The target was an HPr family phosphocarrier protein from Brevibacillus.

Target sequence: MRMKKRLSITLRRALEPERMRNIVAKANQFDSYILIEHQNVQINAKSRLSTFGFFGAKQGETIVISAAGADAEEALEDLRSFLASE

Starting antibody Fv, numbered sequentially along each chain: VH: QVQLVQSGAEVRKPGASVTVSCKTSGYTSTRYVIVWVRQAPGQGLEWMGVIDLPLNATYFAQKFKGRVTLTRDTSTSTVFMELSSLRSDDTAIYYCARLQFGVRRGMLFYYIDFWGQGTLVTVSS VL: DIVMTQSPLSLPVTPGEAASISCRSSQSLLDANGNVLLDWYLQKPGQSPQLLIYLLSDRFTGVPHRFSGSGSGTEFTLKISRVEAEDVGVYYCMQTYLTLTFGQGTKVEIK

A model of the two together, with the target as the first chain:
């Protein structure tokens, strides 16, 4: 059975390349497919090249994180907790 | 065993295009991330771009955006770098190399651990 | 854009003596988690580059212990405690904080 989940998060800090390196490291601990969306841009949160580009989501803006897979809820909660604590 | 074997030397005139191939091998070669780096005669190393093979995702250095294309052929485990609108200052040795990733203290990091043998591209009128 | 500046550009050495190569970045390469995202490569004459050091001070597999890296967030040093003849070549620092950028290189050659 595949589980698909979504969360909306208001950023306390911009998604600069340094933060993206943390997010990619955390996302790769899970088997689920994980997407981060902002406005009309979406990226694969497990993609190693997501750390090369500027994603552009700023403080106070909202992103949507979605995951699909057996560990989707665990993945989203871990990422939500990380992003909220900053 | 990780190996990156590049195609042979090329000669081109200004305004033409060139394609350099890089054949990857190793147990997990379909999952490699490959960077391209060039070195003009007597000069240092200059990064051009990167391709993540399983995702077919690319990113290019700003200097080369619009002129460089990176593609893959998964059936032959080969990466291709095409450089267009060639100029004489594009004369260089072009390297493909593997970008390896790790995590330290919760942070993603990377380094280049294996390099191809290099391909000389000469652009002359 | 992160600029990497090496010095000296040419370093004549005598085998058995120590050598020191400097690299400076235009911005800090220290991340929030304490990692310094700076690597060192050696290109021997006629060869492709090879990795020596990553994350400021970690020797890559098979790299002799005479090579050591150290530094701050913006200033970095590669030391060779006792230079051997096979150490000749061009040494490059490289930042990986954002994308990747090489220094201009330091040519080490025997006097």
């Amino acid at each position: 059975m595949r589980m698909k989940k979504r969360l909306s998060i208001t950023l306390r800090r911009a998604l600069e390349p340094e933060r993206m390196r943390n997010i990619v490291a955390k996302a790769n601990q899970f088997d689920s497919y994980i997407l981060i969306e902002h406005q009309n841009v979406q990226i694969n949160a497990k993609s190693r090249l997501s750390t090369f580009g500027f994603f552009g989501a700023k403080q106070g803006e909202t992103i949507v994180i979605s995951a699909a897979g057996a560990d989707a809820e665990e993945a989203l909660e871990d990422l939500r907790s990380f992003l909220a604590s900053e | 065993q990780v190996q990156l074997v590049q195609s042979g030397a090329e000669v081109r005139k200004p305004g033409a295009s060139v394609t350099v191939s890089c054949k990857t091998s190793g147990y997990t070669s379909t999952r490699y991330v490959i960077v391209w780096v060039r070195q003009a005669p007597g000069q240092g190393l200059e990064w051009m771009g990167v391709i993540d093979l399983p995702l077919n995702a690319t990113y290019f250095a700003q200097k080369f955006k619009g002129r460089v294309t990176l593609t893959r052929d998964t059936s032959t485990s080969t990466v291709f770098m095409e450089l267009s609108s060639l100029r004489s200052d594009d004369t260089a040795i072009y390297y493909c190399a593997r970008l390896q990733f790790g995590v330290r203290r919760g942070m993603l990091f990377y380094y280049i651990d294996f390099w191809g043998q290099g391909t000389l591209v000469t652009v002359s009128s | 854009d992160i600029v990497m500046t090496q010095s000296p550009l040419s370093l004549p050495v005598t085998p058995g003596e120590a050598a020191s190569i400097s690299c400076r970045s235009s911005q800090s390469l220290l991340d929030a988690n304490g990692n310094v995202l700076l690597d060192w490569y050696l290109q021997k004459p006629g060869q492709s580059p090879q990795l020596l050091i990553y994350l400021l001070s970690d020797r890559f597999t098979g790299v002799p212990h005479r090579f050591s890296g150290s530094g701050s967030g913006t200033e970095f040093t590669l030391k060779i405690s006792r230079v051997e003849a096979e150490d000749v070549g061009v040494y490059y620092c490289m930042q990986t904080y954002l994308t990747l950028t090489f220094g201009q290189g330091t040519k080490v050659e025997i006097k």

All structures and binding effects described here were computed, not measured.

## Heavy Arg31Glu

Heavy Arg31Glu, in CDR-H1, was predicted to leave binding about the same, so the starting design remained the current lead. Both residues hydrogen-bonded to target Arg48 through their backbone, which probably explains why reversing the charge mattered so little.

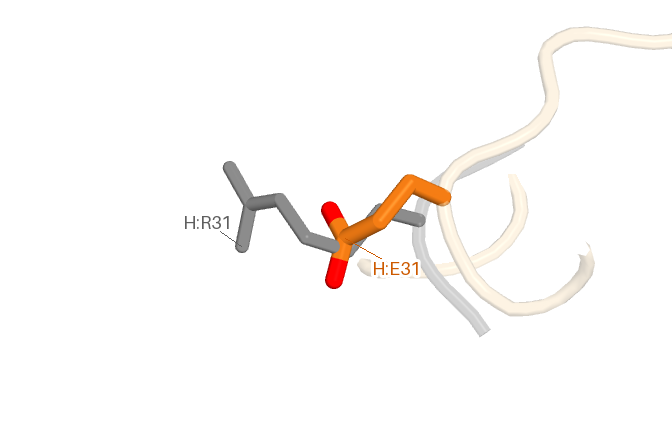
Heavy Arg31Glu, with the old side chain gray and the new one orange; target residues, blue in close-ups, are too distant to appear here. Throughout, dashed lines are the polar contacts of just the one model drawn; the text goes by what most predictions agree on, which may be fewer bonds.

## Heavy Phe101Val

The CDR-H3 mutant heavy Phe101Val was predicted to bind about as well as the current lead and was not kept. The smaller valine still lay against target Arg48. Heavy Tyr110 gained hydrogen bonds to target Arg48 and Thr51, perhaps offsetting contacts lost with target Glu18, Ala25 and Ser47.

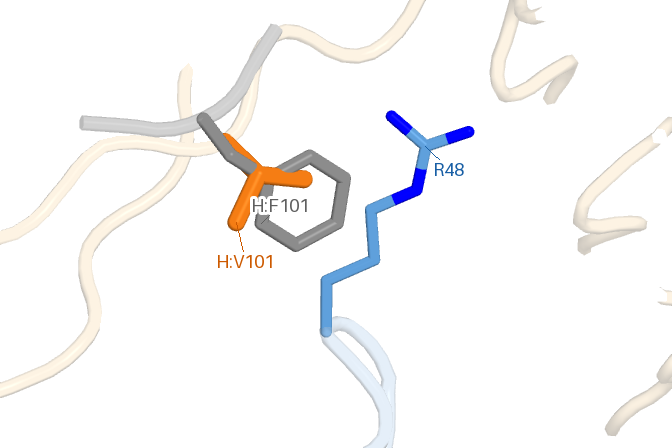
Heavy Phe101Val beside target Arg48, with the old binder superimposed on the new pose.

## Heavy Phe101Asp and Leu108Trp, light Asn33Ser

Together, heavy Phe101Asp, heavy Leu108Trp and light Asn33Ser were predicted to weaken binding and were dropped. The aspartate formed a salt bridge with target Arg48, and the tryptophan retained leucine's contacts with target Arg21 and Val24. However, the serine lost asparagine's hydrogen bond to target Asn22, and heavy Arg31 and Val33 released target Arg48. No single edit could be blamed.

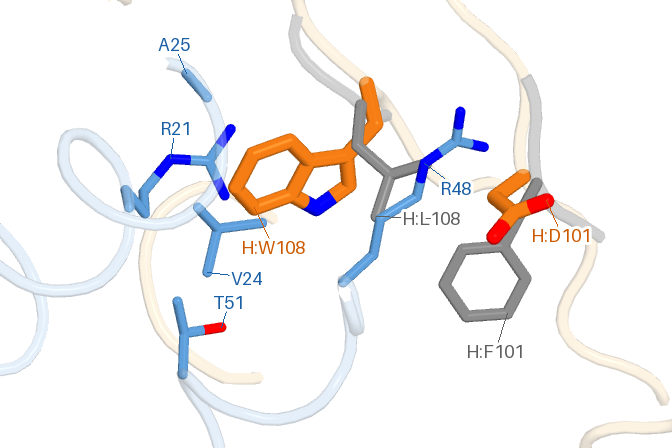
Heavy Leu108Trp and Phe101Asp near target Arg21, Val24 and Arg48, with the old binder superimposed on the new pose.

## Heavy Gly106Glu

Heavy Gly106Glu, in CDR-H3, was predicted to strengthen binding, and this mutant became the current lead. Glycine had only grazed target Asn22 and Ala25. The glutamate's backbone hydrogen-bonded to target Asn22, while heavy Leu108 gained a main-chain-to-main-chain bond with target Arg21. Since both bonds used the binder's backbone, the benefit may have come from a better-seated loop.

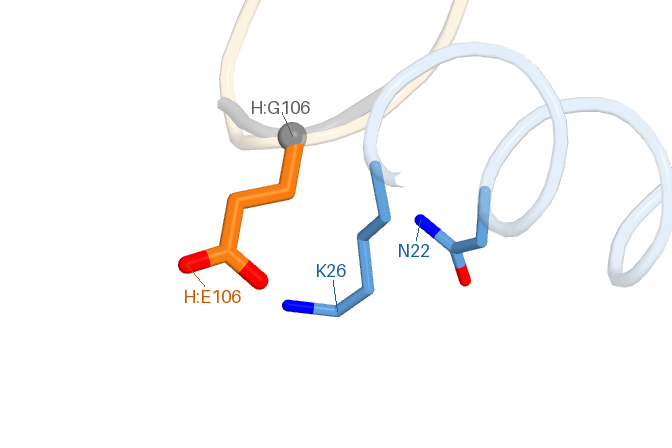
Heavy Gly106Glu beside target Asn22 and Lys26.

## Heavy Met107Phe

Predicted binding hardly changed with heavy Met107Phe, and the edit was set aside. The ring preserved methionine's contacts with target Glu18 and Arg21, but not Asn22. Heavy Glu106 gained a salt bridge to target Lys26, and target Arg21 exchanged its salt bridge with light Asp31 for contacts with heavy Tyr110, an apparently even trade overall.

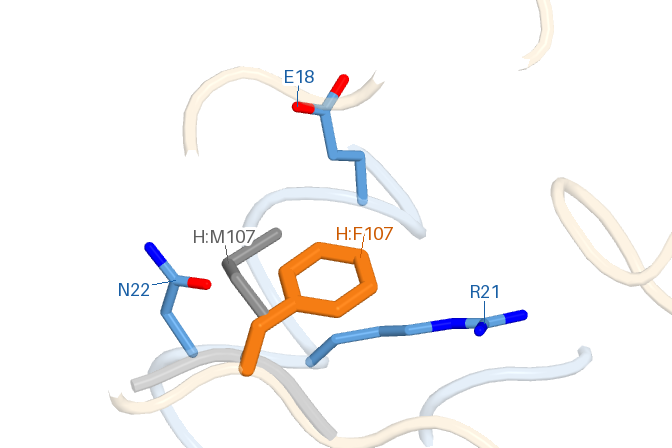
Heavy Met107Phe among target Glu18, Arg21 and Asn22.

## Heavy Val50His, light Asn33Trp and Tyr97Trp

The mutant combining heavy Val50His with light Asn33Trp and Tyr97Trp was predicted to bind far worse and was discarded. Valine's nonpolar contacts with target Leu49 and Phe52 faded, and tyrosine's hydrogen bonds to target Glu18 and Arg21 disappeared. The antibody adopted a different pose, with the tryptophans meeting target Tyr33, Gln42 and Asn44. The added bulk may have been incompatible with the original fit.

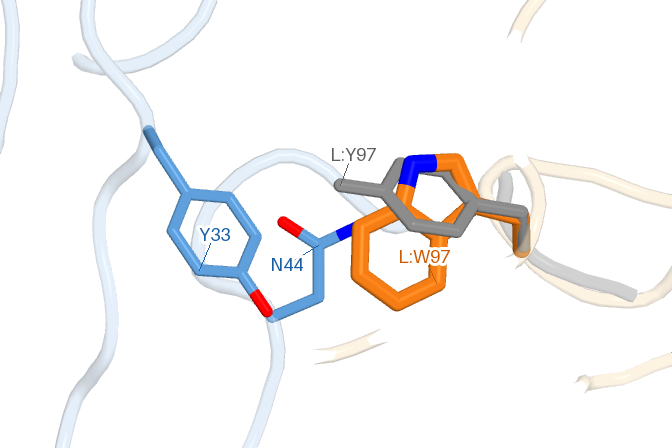
Light Tyr97Trp near target Tyr33 and Asn44, with the old binder superimposed on the new pose.

## Heavy Tyr59Leu and Leu99Tyr, light Ala32Asp

Heavy Tyr59Leu, heavy Leu99Tyr and light Ala32Asp were jointly predicted to weaken binding greatly, and none was retained. In a shifted pose, heavy residue 99 met target Leu49 instead of Phe52, and light residue 32 left target Glu18 for a salt bridge with target Lys4. Heavy Leu59 still reached target Phe52, but target Arg48 lost its salt bridge with heavy Asp52, plausibly part of the cost.

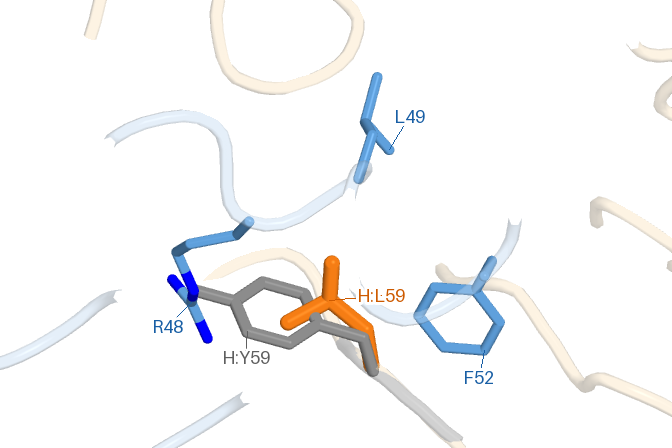
Heavy Tyr59Leu near target Arg48, Leu49 and Phe52, with the old binder superimposed on the new pose.

## Heavy Leu99Val

With heavy Leu99Val, in CDR-H3, the antibody was predicted to bind far worse, and the current lead stood. Leucine had rested against target Phe52, whereas valine made no lasting contact. The pose shifted, and heavy Leu108 lost its main-chain pairing with target Arg21. Although also hydrophobic, valine was probably too short to reach the ring.

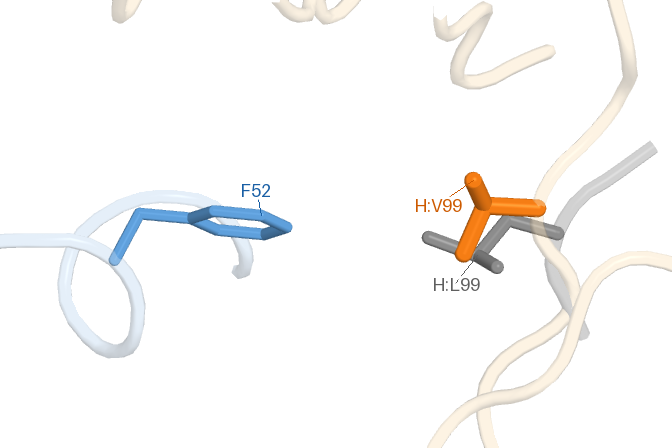
Heavy Leu99Val beside target Phe52.

## Heavy Leu108Glu

Heavy Leu108Glu was predicted to weaken binding severely and was rejected. Leucine had nestled against target Arg21 and Val24 while its backbone bonded to that arginine. The mutant could not be placed reliably on the target, so its contacts were unknown. The cost of burying a charge beside target Val24 was one plausible cause.

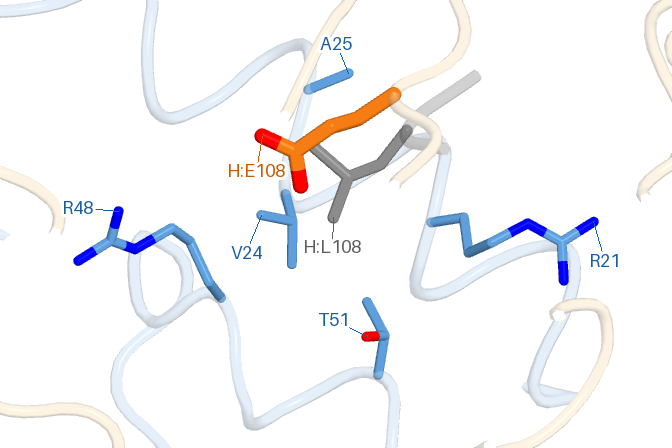
Heavy Leu108Glu, superimposed on the earlier design's pose, near target Arg21, Val24 and Arg48.

## Light Ala32Arg

The CDR-L1 mutant light Ala32Arg was predicted to bind better and became the current lead. Arginine kept alanine's backbone hydrogen bond to target Glu18, lay along target Arg13 and Glu18, and formed a salt bridge with target Glu86. The longer side chain's contacts apparently outweighed any repulsion from target Arg13.

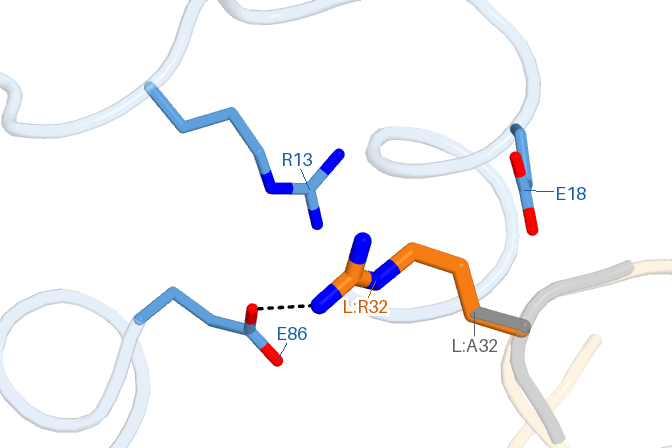
Light Ala32Arg among target Arg13, Glu18 and Glu86.

## Heavy Met107Leu and Tyr110Leu, light Asp31Asn

Combining heavy Met107Leu, heavy Tyr110Leu and light Asp31Asn was predicted to weaken binding sharply, so the edits were dropped. Heavy Leu110 still touched target Phe52, but heavy Leu107 lost target Glu18 and Asn22, and the neutral asparagine gave up the salt bridge to target Arg21. The backbone bonds gained with heavy Gly106Glu also vanished, suggesting that the combination unsettled CDR-H3.

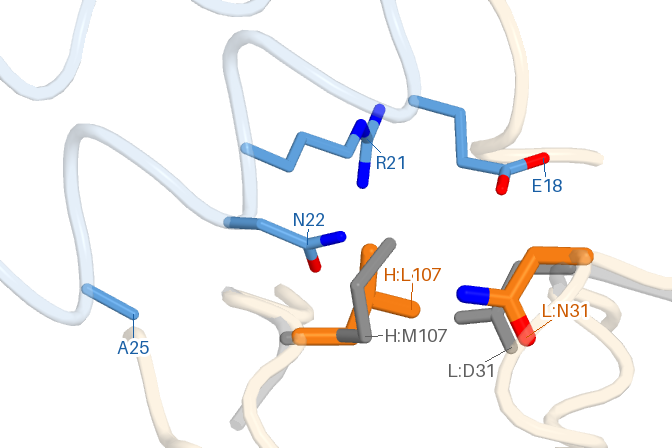
Heavy Met107Leu and light Asp31Asn near target Glu18, Arg21 and Asn22.

## Heavy Ala57Glu

Heavy Ala57Glu, in CDR-H2, made little difference to predicted binding and was not adopted. Alanine had only brushed target Leu49, while glutamate hydrogen-bonded to target Ser47. That bond may simply have replaced comparable bonds to water.

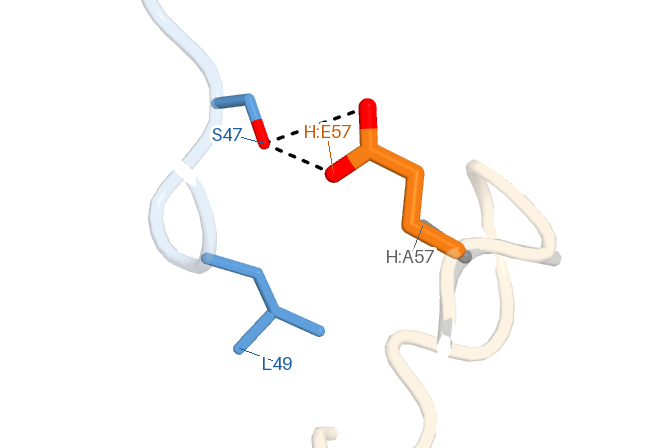
Heavy Ala57Glu beside target Ser47 and Leu49.

## Heavy Leu108Trp

Made alone, heavy Leu108Trp was predicted to weaken binding greatly and was discarded. Tryptophan leaned on target Arg48 and surrendered leucine's contacts with target Arg21 and Val24, while heavy Asp52 lost its salt bridge. Here, as in the earlier combination, heavy Arg31 and Val33 released target Arg48, suggesting that the large ring crowded that arginine's surroundings.

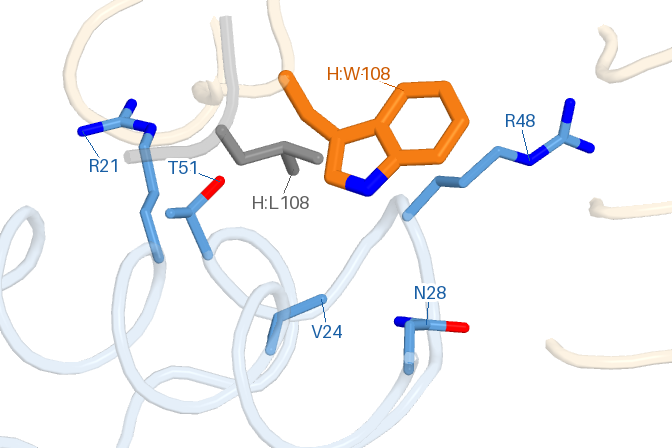
Heavy Leu108Trp among target Arg21, Val24 and Arg48.

## Heavy Tyr110Val

The CDR-H3 mutant heavy Tyr110Val was predicted to bind far worse, leaving the current lead in place. Tyrosine had contacted target Phe52, but valine found no stable partner. Target Arg21 also lost its main-chain pairing with heavy Leu108 and its salt bridge with light Asp31, so the aromatic ring may have supported neighbouring contacts too.

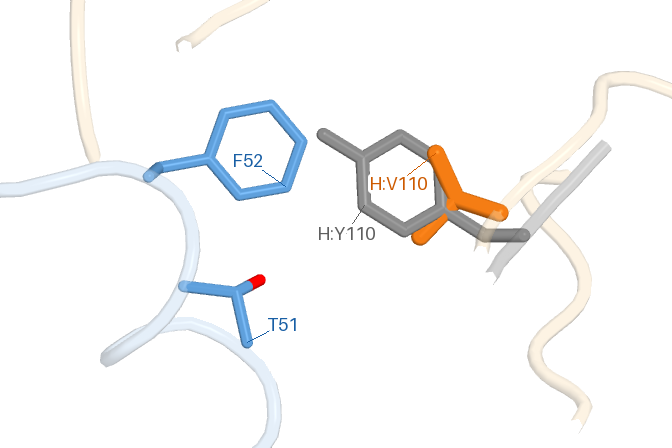
Heavy Tyr110Val beside target Thr51 and Phe52.

## Heavy Ala57Glu and Met107Phe, light Asp31Thr

The mutant carrying heavy Ala57Glu, heavy Met107Phe and light Asp31Thr was predicted to bind better and became the current lead. The glutamate hydrogen-bonded to target Ser47, and the phenylalanine lay against target Glu18 and Arg21. Again, heavy Glu106 paired with target Lys26 and heavy Tyr110 bonded to target Arg21. Threonine sacrificed aspartate's salt bridge to that arginine but removed a negative charge beside target Glu18.

Each heavy edit had been neutral alone, and the threonine was never tested separately, so the gain could have reflected relieved repulsion, cooperation among the edits, or both.

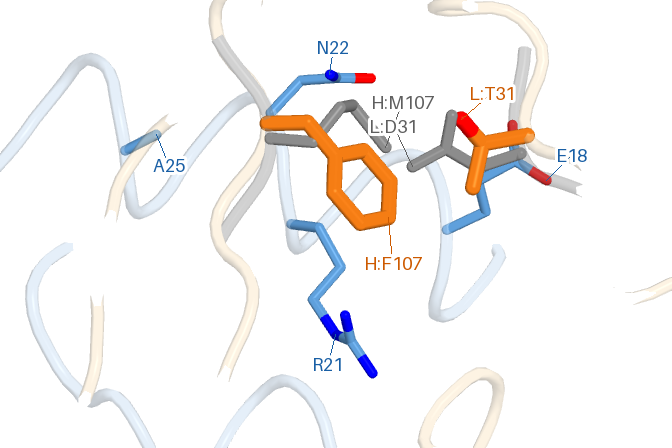
Heavy Met107Phe and light Asp31Thr near target Glu18, Arg21 and Asn22.

## Heavy Phe101Tyr

Heavy Phe101Tyr was predicted to weaken binding greatly and was rejected. Both rings contacted target Arg48, but target Arg21 lost its main-chain pairing with heavy Leu108 and its hydrogen bond with heavy Tyr110. Since valine had been tolerated in the starting design, the hydroxyl's extra length or polarity may have disturbed the loop.

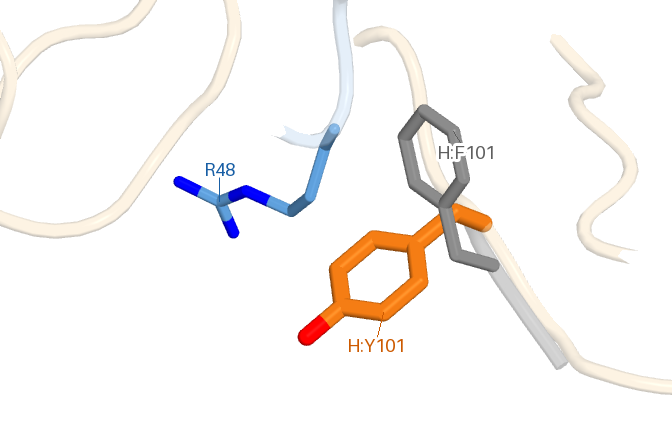
Heavy Phe101Tyr beside target Arg48.

## Light Leu37Asp

With light Leu37Asp, in CDR-L1, the antibody was predicted to bind worse, and the edit was not kept. Leucine had scarcely reached target Arg21, whereas aspartate formed a salt bridge with it. However, heavy Tyr110 released that arginine, and light Asn33 lost its hydrogen bond to target Asn22. The new pairing apparently displaced more useful contacts.

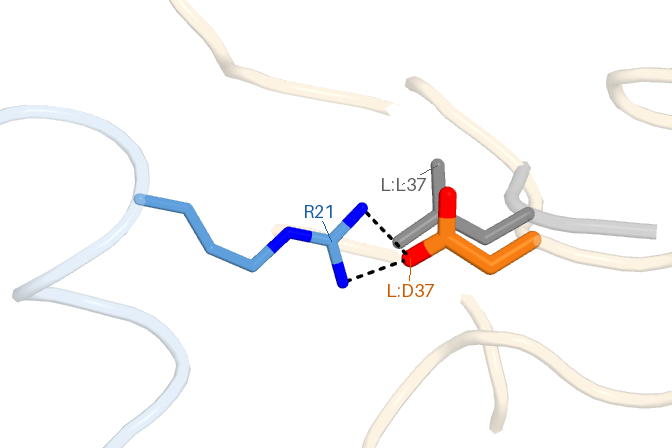
Light Leu37Asp beside target Arg21.

## The resulting design

The best design carried heavy Ala57Glu, Gly106Glu and Met107Phe with light Asp31Thr and Ala32Arg. It was predicted to bind far better than the starting antibody, through a confidently modelled interface.

Final sequence: VH: QVQLVQSGAEVRKPGASVTVSCKTSGYTSTRYVIVWVRQAPGQGLEWMGVIDLPLNETYFAQKFKGRVTLTRDTSTSTVFMELSSLRSDDTAIYYCARLQFGVRREFLFYYIDFWGQGTLVTVSS VL: DIVMTQSPLSLPVTPGEAASISCRSSQSLLTRNGNVLLDWYLQKPGQSPQLLIYLLSDRFTGVPHRFSGSGSGTEFTLKISRVEAEDVGVYYCMQTYLTLTFGQGTKVEIK

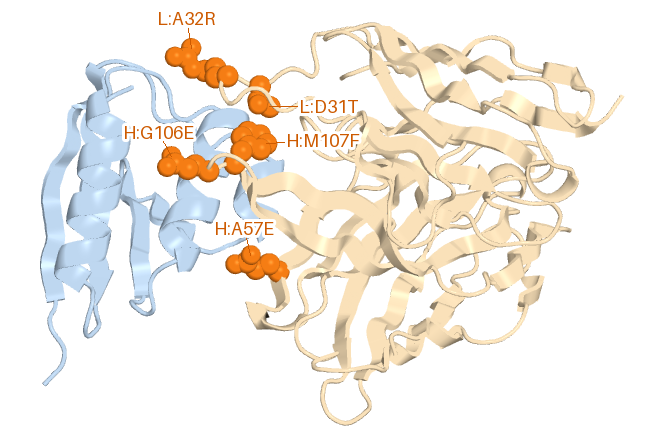
The final complex, with the target pale blue, the binder pale orange and side chains changed from the start as orange spheres.

## What the target favored

The predictions favored a nonpolar enclosure for target Phe52, including heavy Trp47, Val50, Tyr59, Leu99 and Tyr110, and an acidic partner, heavy Asp52, for target Arg48. Along the helix bearing target Arg21 and Val24, they favored leucine at heavy 108, backbone hydrogen bonds from CDR-H3 and hydrogen bonding by light Tyr97. Glutamate at heavy 106 and arginine at light 32 each improved predicted binding, while glutamate at heavy 57, phenylalanine at heavy 107 and threonine at light 31 did so as a group.

The predictions disfavored shortening heavy 99 or 110, placing an acid or a bulky ring at heavy 108, adding a hydroxyl to heavy Phe101, and making light 37 acidic. Added contacts tended to help only when the existing hold on target Arg21, Arg48 and Phe52 survived.